# Mutating a minibinder against a Chelatococcus phage tail assembly protein

The starting design was a 77-residue helical minibinder, set against a phage tail assembly protein from Chelatococcus.

Target sequence: MTATPTFVGGQPRSQTVALEYPLELDGVRYDAVTVRRLTVAEVSAYAEALTAARDADQPAPRFPMFDVPDAVLDHLDDDDAEAVNKVALDFLPRRFRDAVA

Starting binder: PSEDEVLAKIIEVAADYVEKVMKKASESSSSGEEVPPSELLFTILGGNSPKKLKKLLSNKNVREKLKKLFAKFRKKQ

Structure prediction before any mutation:
């Protein structure tokens, strides 16, 4: 059995945004979007995926901060998308924000 | 790779995508609102609707700020 570390205490690592206009995709109802902070391993995996997409002339993959499929995110009501994005901006890695400032 | 190297790679590749999008947006001319650099980068990579991204990049001041901001991260020697 392999143990994986878990986060304890501290500030919340996720926030759930209730959708004013819920969606359905493939028979699944989406009433909310949970936005979460990324671990070091997840940021590294994103860098690899982003590089691969560029090299394959494909659209940039979205930060994997969300618990719903991209199709749901792409079809959110405009006001719901704004609410989700405001939370997502707060949860971007700090080093990422500092580097671009 | 170190965390700093991973971050630099993400920014480098993001700059390539930004250049592509800005090339399409260069037809429009407008002056406008200040937008924080982190919000611009998130919009490009985090994905709002295409309409919001296109509208944001139609602003000349936004486009110039992005070019300046990402110029220092381009991997070119």
């Amino acid at each position: 059995m392999t143990a994986t570390p878990t986060f304890v205490g501290g500030q919340p690592r996720s926030q759930t945004v209730a959708l004013e206009y819920p969606l359905e995709l493939d028979g699944v109802r989406y009433d909310a979007v949970t936005v979460r902070r990324l671990t070091v391993a997840e940021v590294s995996a994103y860098a690899e995926a982003l590089t691969a997409a560029r090299d394959a002339d494909q659209p940039a993959p979205r930060f994997p901060m969300f618990d719903v499929p991209d199709a749901v995110l792409d079809h959110l009501d405009d006001d719901d998308a704004e609410a989700v994005n405001k939370v997502a901006l707060d949860f971007l890695p700090r080093r990422f924000r500092d580097a671009v400032a | 790779p170190s965390e700093d190297e991973v971050l630099a790679k993400i920014i480098e590749v993001a700059a390539d995508y930004v250049e592509k999008v800005m090339k399409k947006a260069s037809e429009s001319s407008s002056s406008g609102e200040e937008v924080p650099p982190s919000e611009l980068l998130f919009t490009i990579l985090g994905g709002n609707s295409p309409k919001k991204l296109k509208k944001l990049l139609s602003n000349k001041n936004v486009r110039e700020k992005l070019k300046k901001l990402f110029a220092k991260f381009r991997k070119k020697q």

The binder's first helix lay along the target from Val43 to Arg54, with acidic side chains pairing with the target's Arg54 and Arg95. Its second helix covered a hydrophobic patch including the target's Leu89 and Phe96, and its fourth reached the target's Ala99 and Val100.

All structures and binding effects here were computed, not measured. Each round mutated the best binder so far, the incumbent.

## Round 1: Ile10 to Lys, Leu41 to Gln, Leu45 to Phe

Under these mutations, predicted affinity fell. All three original residues had touched the target's Phe96, and the variant could not be placed reliably. Polar groups probably suited that greasy surface poorly, though no mutation was isolated.

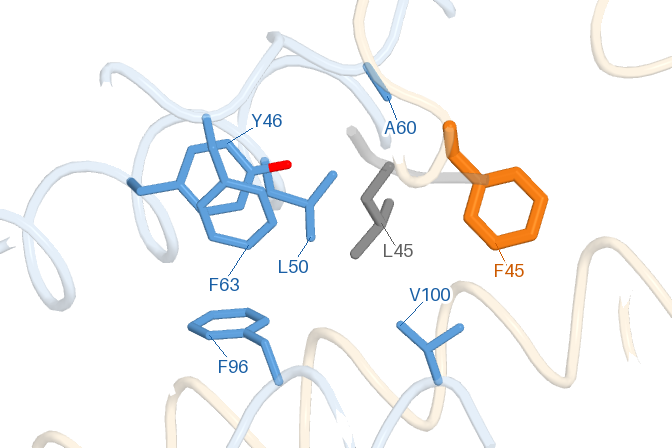
Leu45 to Phe near the target's Phe63 and Phe96, with the old side chain gray, the new one orange and target residues blue. Dashes in these pictures mark polar contacts in a single prediction; the description keeps to bonds found in a majority of the models.

## Round 2: Ser38 to Lys, Leu45 to Phe

Scored against the incumbent, this variant was predicted to bind worse. Ser38 had grazed the target's Leu89, while Leu45 had rested on its Phe63 and Phe96. The new placement was uncertain, leaving either added charge or added bulk as possible causes.

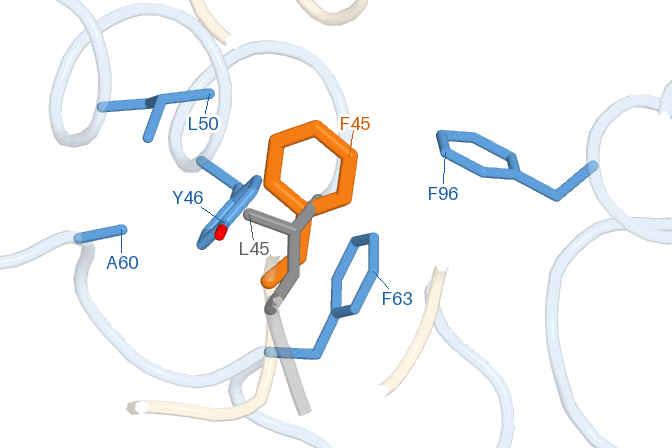
Leu45 to Phe among the target's Tyr46, Phe63 and Phe96.

## Round 3: Val6 to Ala, Ala8 to Asp

The modelled interface became stronger, and this variant became the incumbent. Ala6 kept valine's contacts with the target's Val43 and Ser44. Position 8, previously without a steady partner, formed a salt bridge to the target's Arg95, a plausible source of the shared gain.

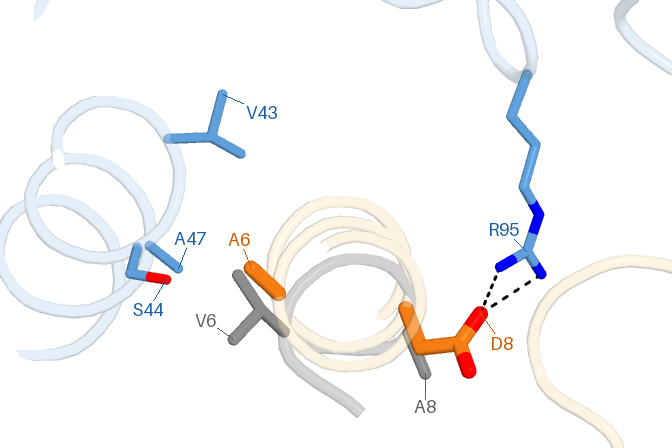
Val6 to Ala and Ala8 to Asp, with the target's Val43, Ser44 and Arg95.

## Round 4: Glu3 to Lys, Gly46 to Ala

Introducing this pair lowered predicted binding. Position 3 still touched the target's Val40, and loop position 46 kept its backbone hydrogen bond to the target's Arg62. The binder's Asn48 lost its hydrogen bond to the target's Asn85, perhaps because alanine restricted the loop.

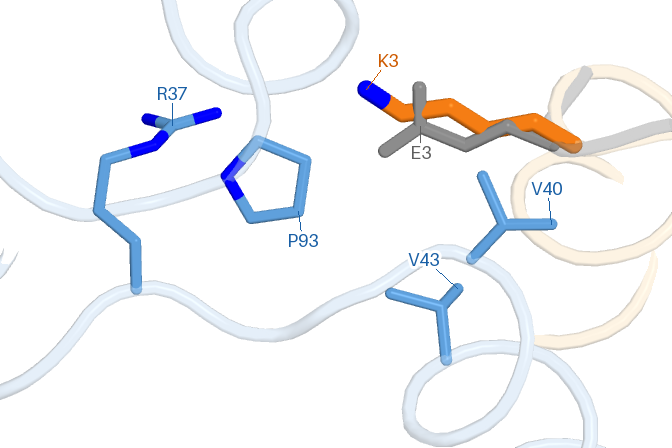
Glu3 to Lys near the target's Arg37 and Val40.

## Round 5: Phe73 to Met

With Phe73 to Met, the computed association improved greatly, making a new incumbent. In helix 4, phenylalanine had leaned on the target's Arg95 and Ala99; methionine reached its Phe96 and made a backbone hydrogen bond with Arg95. The flexible chain may have fitted where a rigid ring could not.

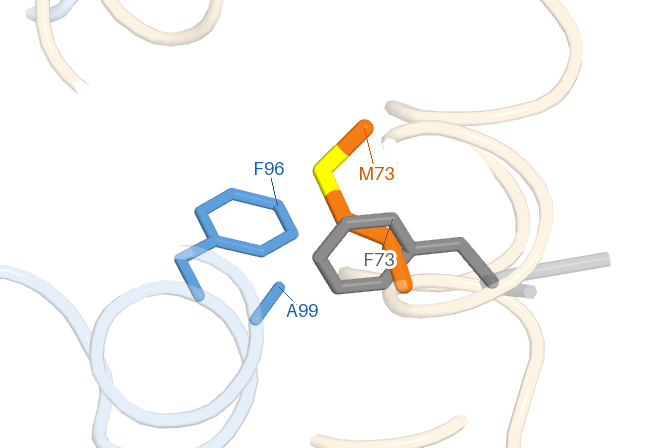
Phe73 to Met beside the target's Phe96 and Ala99, with the old binder laid onto the new pose.

## Round 6: Glu3 to Gly, Lys9 to Arg, Lys76 to Arg

By the model's reckoning, this was a much weaker binder. Gly3 largely let go of the target's Val40, and Arg9 lost lysine's contact with the target's Thr51. Arg76 brought positive charge near the target's Arg95. Lost packing and repulsion may both have contributed.

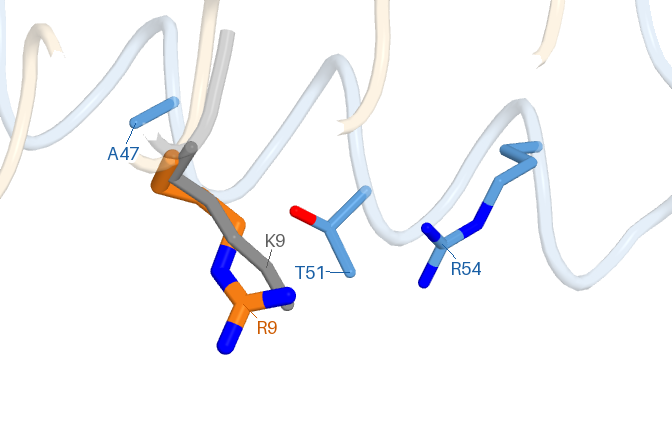
Lys9 to Arg beside the target's Ala47, Thr51 and Arg54.

## Round 7: Lys9 to Glu, Tyr17 to Phe, Lys20 to Ala

Predicted affinity dropped steeply, and no dependable pose emerged. Lys9 had rested on the target's Ala47 and Thr51, Tyr17 had hydrogen-bonded to the target's backbone around Arg54, and Lys20 had paired with its Asp57. Which change mattered could not be separated.

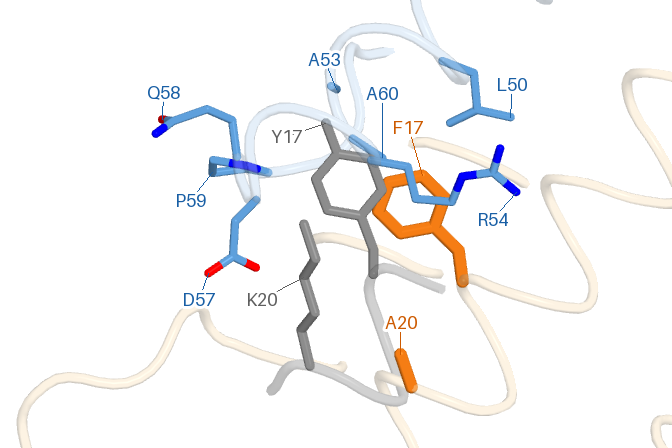
Tyr17 to Phe and Lys20 to Ala near the target's Arg54, Asp57 and Gln58.

## Round 8: Asp8 to Glu, Met73 to Trp

This variant's computed binding was judged far worse. Glu8 kept the charge but lost the salt bridge to the target's Arg95, suggesting that length mattered. Trp73 touched the target's Arg95, Phe96 and Ala99 but lacked methionine's backbone hydrogen bond, consistent with a poor fit for rings.

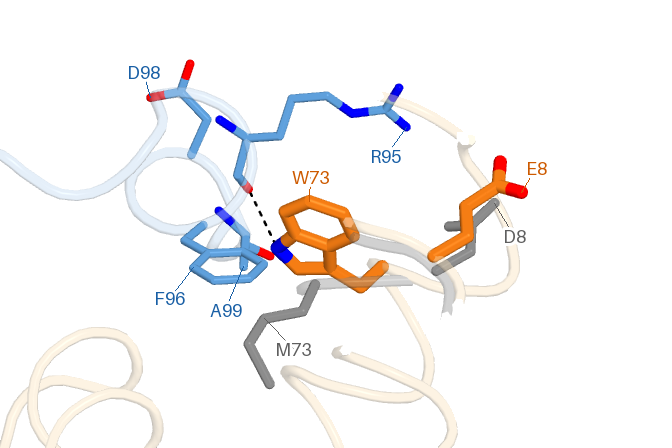
Met73 to Trp and Asp8 to Glu around the target's Arg95, Phe96 and Ala99.

## Round 9: Lys9 to Arg, Ser38 to Asn

The predicted interface became much weaker. Arg9 again lost the target's Thr51 while staying near the like-charged Arg54. In helix 2, position 38 exchanged the target's Leu89 for Val100. The repeat cast suspicion on arginine without isolating it.

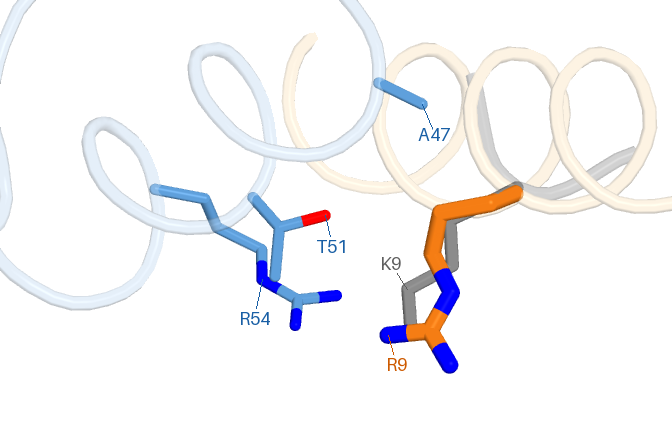
Lys9 to Arg with the target's Ala47, Thr51 and Arg54.

## Round 10: Pro1 to Ser, Asp4 to His, Phe42 to Thr

Introducing these mutations sharply lowered modelled binding. Position 1 had only marginal contacts to lose, but His4 gave up the salt bridge to the target's Arg95. Thr42 no longer reached the target's Ala88 and Leu92, probably being too small to replace the ring.

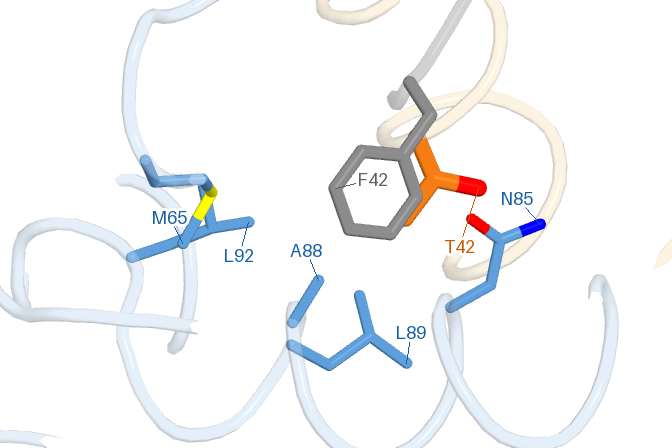
Phe42 to Thr facing the target's Asn85, Ala88, Leu89 and Leu92.

## Round 11: Ala6 to Gly, Asp8 to Met, Leu45 to Asp

The computed association deteriorated badly, with no trustworthy placement. Glycine can loosen a helix, methionine could not replace the salt bridge to the target's Arg95, and aspartate put a charge where leucine had met the target's Phe63 and Phe96. Any could have hurt.

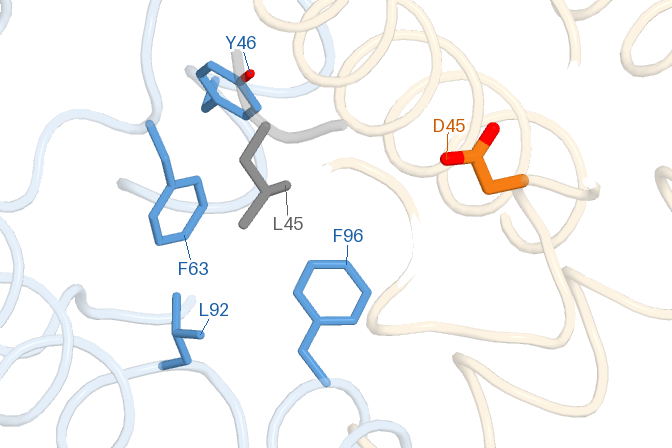
Leu45 to Asp near the target's Phe63 and Phe96, with the variant laid onto the earlier pose.

## Round 12: Lys9 to Phe, Gly47 to Tyr

The model rated this a far weaker binder and could not settle its position. Lys9 had lain against the target's Ala47 and Thr51, and Gly47 had made a backbone hydrogen bond to the target's Arg62. Either site may have lacked room for a ring.

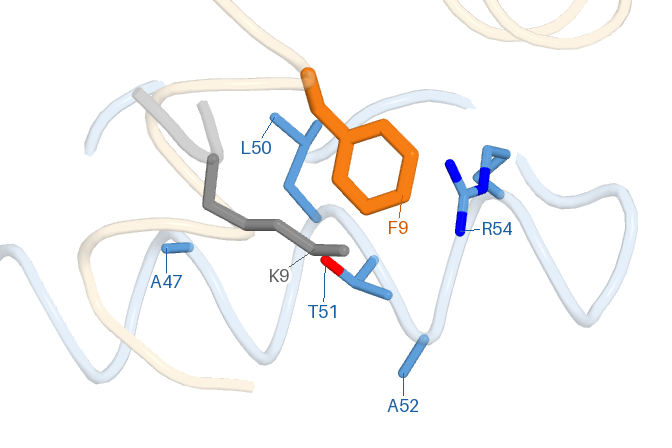
Lys9 to Phe near the target's Ala47 and Thr51, with the variant laid onto the earlier pose.

## Round 13: Tyr17 to Thr, Lys20 to Arg, Ala25 to Val

Predicted affinity rose substantially, and this variant became the incumbent. Thr17 shed tyrosine's packing and hydrogen bonds, only brushing the target's Arg54. Arg20 gave up the salt bridge to the target's Asp57 and lay against Arg54 despite their like charges. Position 25 still had no steady partner. These contacts did not explain the gain.

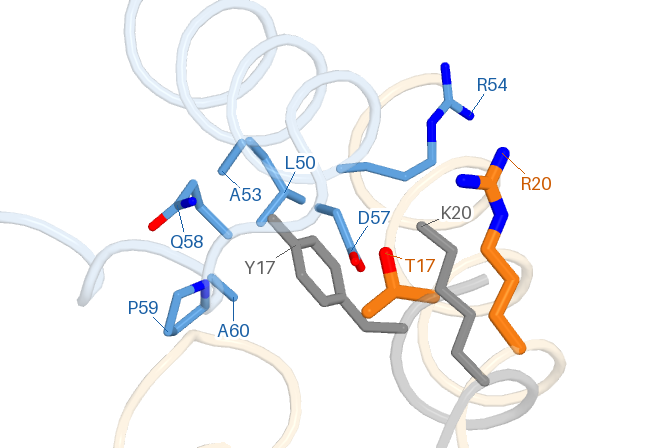
Tyr17 to Thr and Lys20 to Arg near the target's Leu50, Arg54 and Asp57.

## Round 14: Val13 to Ile

Compared with the incumbent, Val13 to Ile was predicted to bind about equally and was not kept. Both branched side chains met the target's Leu50, Thr51 and Arg54, so the extra carbon apparently added little.

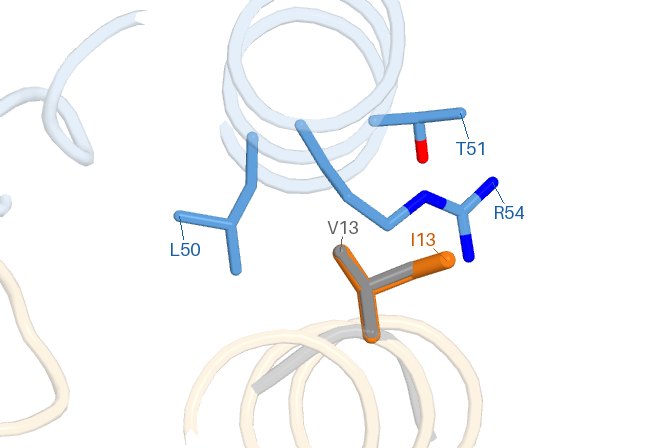
Val13 to Ile against the target's Leu50, Thr51 and Arg54.

## Round 15: Lys72 to Arg

Under Lys72 to Arg, the modelled interface was about as strong, and the incumbent stayed. Arginine kept lysine's contact with the target's Ala99 and added a hydrogen bond to its backbone, perhaps merely replacing one to water.

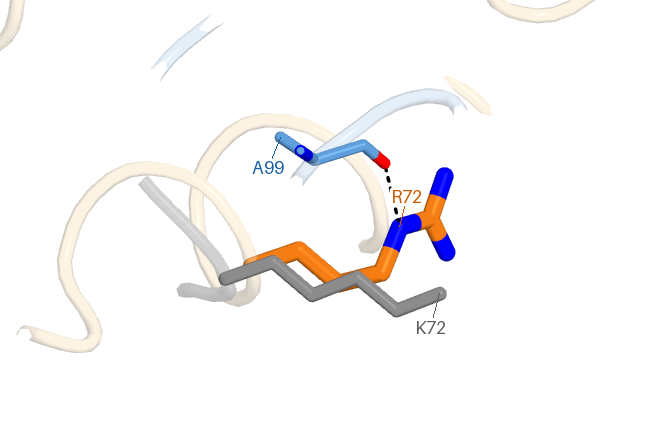
Lys72 to Arg beside the target's Ala99.

## Round 16: Arg20 to Lys, Phe42 to Ile, Leu45 to Phe

Introducing this trio reduced predicted binding. Lys20 stayed near the target's Arg54 but stopped packing against it. Ile42, like threonine earlier, lost the target's Ala88 and Leu92. Phe45 kept the backbone hydrogen bond to the target's Phe63 and packed against its Tyr46 and Phe96, so the loss may have arisen elsewhere.

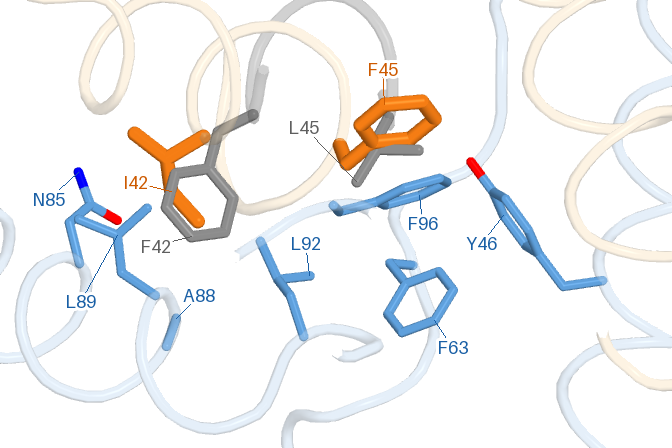
Leu45 to Phe and Phe42 to Ile, with the target's Tyr46, Ala88, Leu92 and Phe96.

## Round 17: Pro1 to Gln, Arg20 to Gln, Leu45 to Thr

The computed association worsened greatly, and the pose became unreliable. Pro1 had scarcely touched the target, whereas Arg20 had rested on its Arg54 and Leu45 on its Phe96. Short, polar threonine plausibly covered that ring poorly, though it was not tested alone.

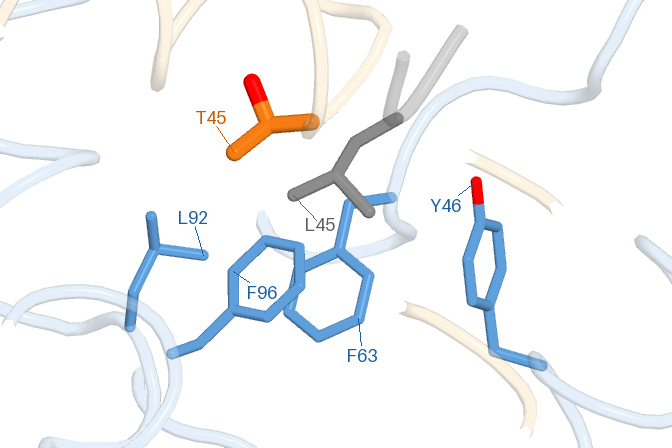
Leu45 to Thr near the target's Tyr46, Phe63 and Phe96.

## Round 18: Gly46 to His

By the model's estimate, Gly46 to His made a weaker binder. Histidine packed against the target's Arg62, which glycine had only skimmed. Together with round 4, this suggested that the loop benefited from glycine's backbone freedom.

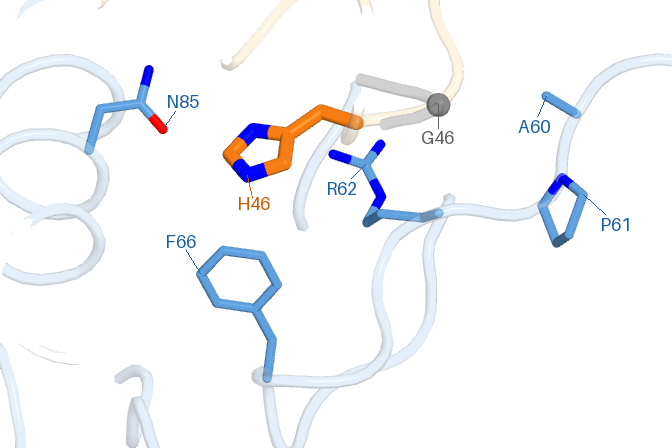
Gly46 to His near the target's Pro61 and Arg62.

## Round 19: Val13 to Ile, Leu41 to Trp

Predicted affinity fell sharply. Ile13 kept its contacts and had been neutral alone, pointing to Trp41. Tryptophan met the same target residues as leucine, Leu92, Phe96 and Val100, but the binder's Leu45 lost Phe96, as though crowded away.

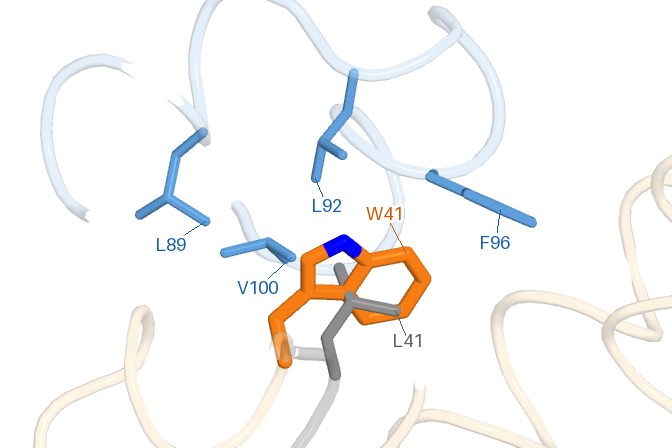
Leu41 to Trp against the target's Leu92, Phe96 and Val100.

## What the predictions favor

The best design came from round 13 and was predicted to bind far better than the start, with a confidently modelled interface. It carried Val6 to Ala, Ala8 to Asp, Tyr17 to Thr, Lys20 to Arg, Ala25 to Val and Phe73 to Met.

Final binder: PSEDEALDKIIEVAADTVERVMKKVSESSSSGEEVPPSELLFTILGGNSPKKLKKLLSNKNVREKLKKLFAKMRKKQ

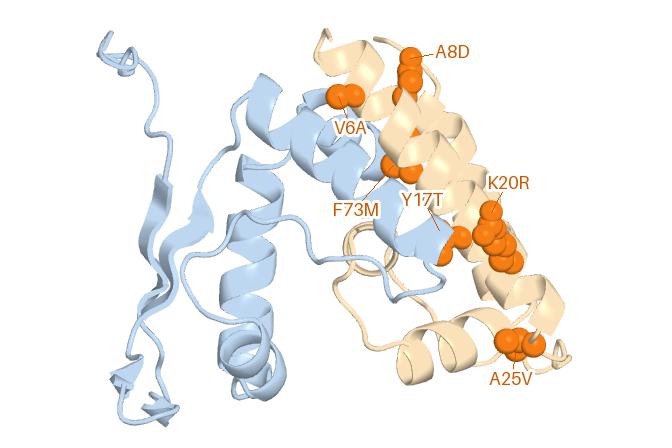
The final complex, with the target pale blue, the binder pale orange and side chains that differ from the start as orange spheres.

The predictions favored surrounding the target's Phe96 with medium-sized hydrophobic side chains: the binder's Leu7, Ile10, Ile11, Leu41, Leu45 and Met73. Of these, only Met73 was tested alone. They also favored the binder's Phe42 spanning the target's Ala88 to Leu92, and aspartates at 4 and 8 pairing with the target's Arg95.

Elsewhere on the binder, they favored Ala6, Lys9, valine or isoleucine at 13, and glycines at 46 and 47. Thr17, Arg20 and Val25 were supported only as a set. The changes to avoid, mostly inferred from combined mutations, were polar residues at 10, 41 and 45, tryptophan at 41 or 73, smaller residues at 42, and added bulk in the glycine loop.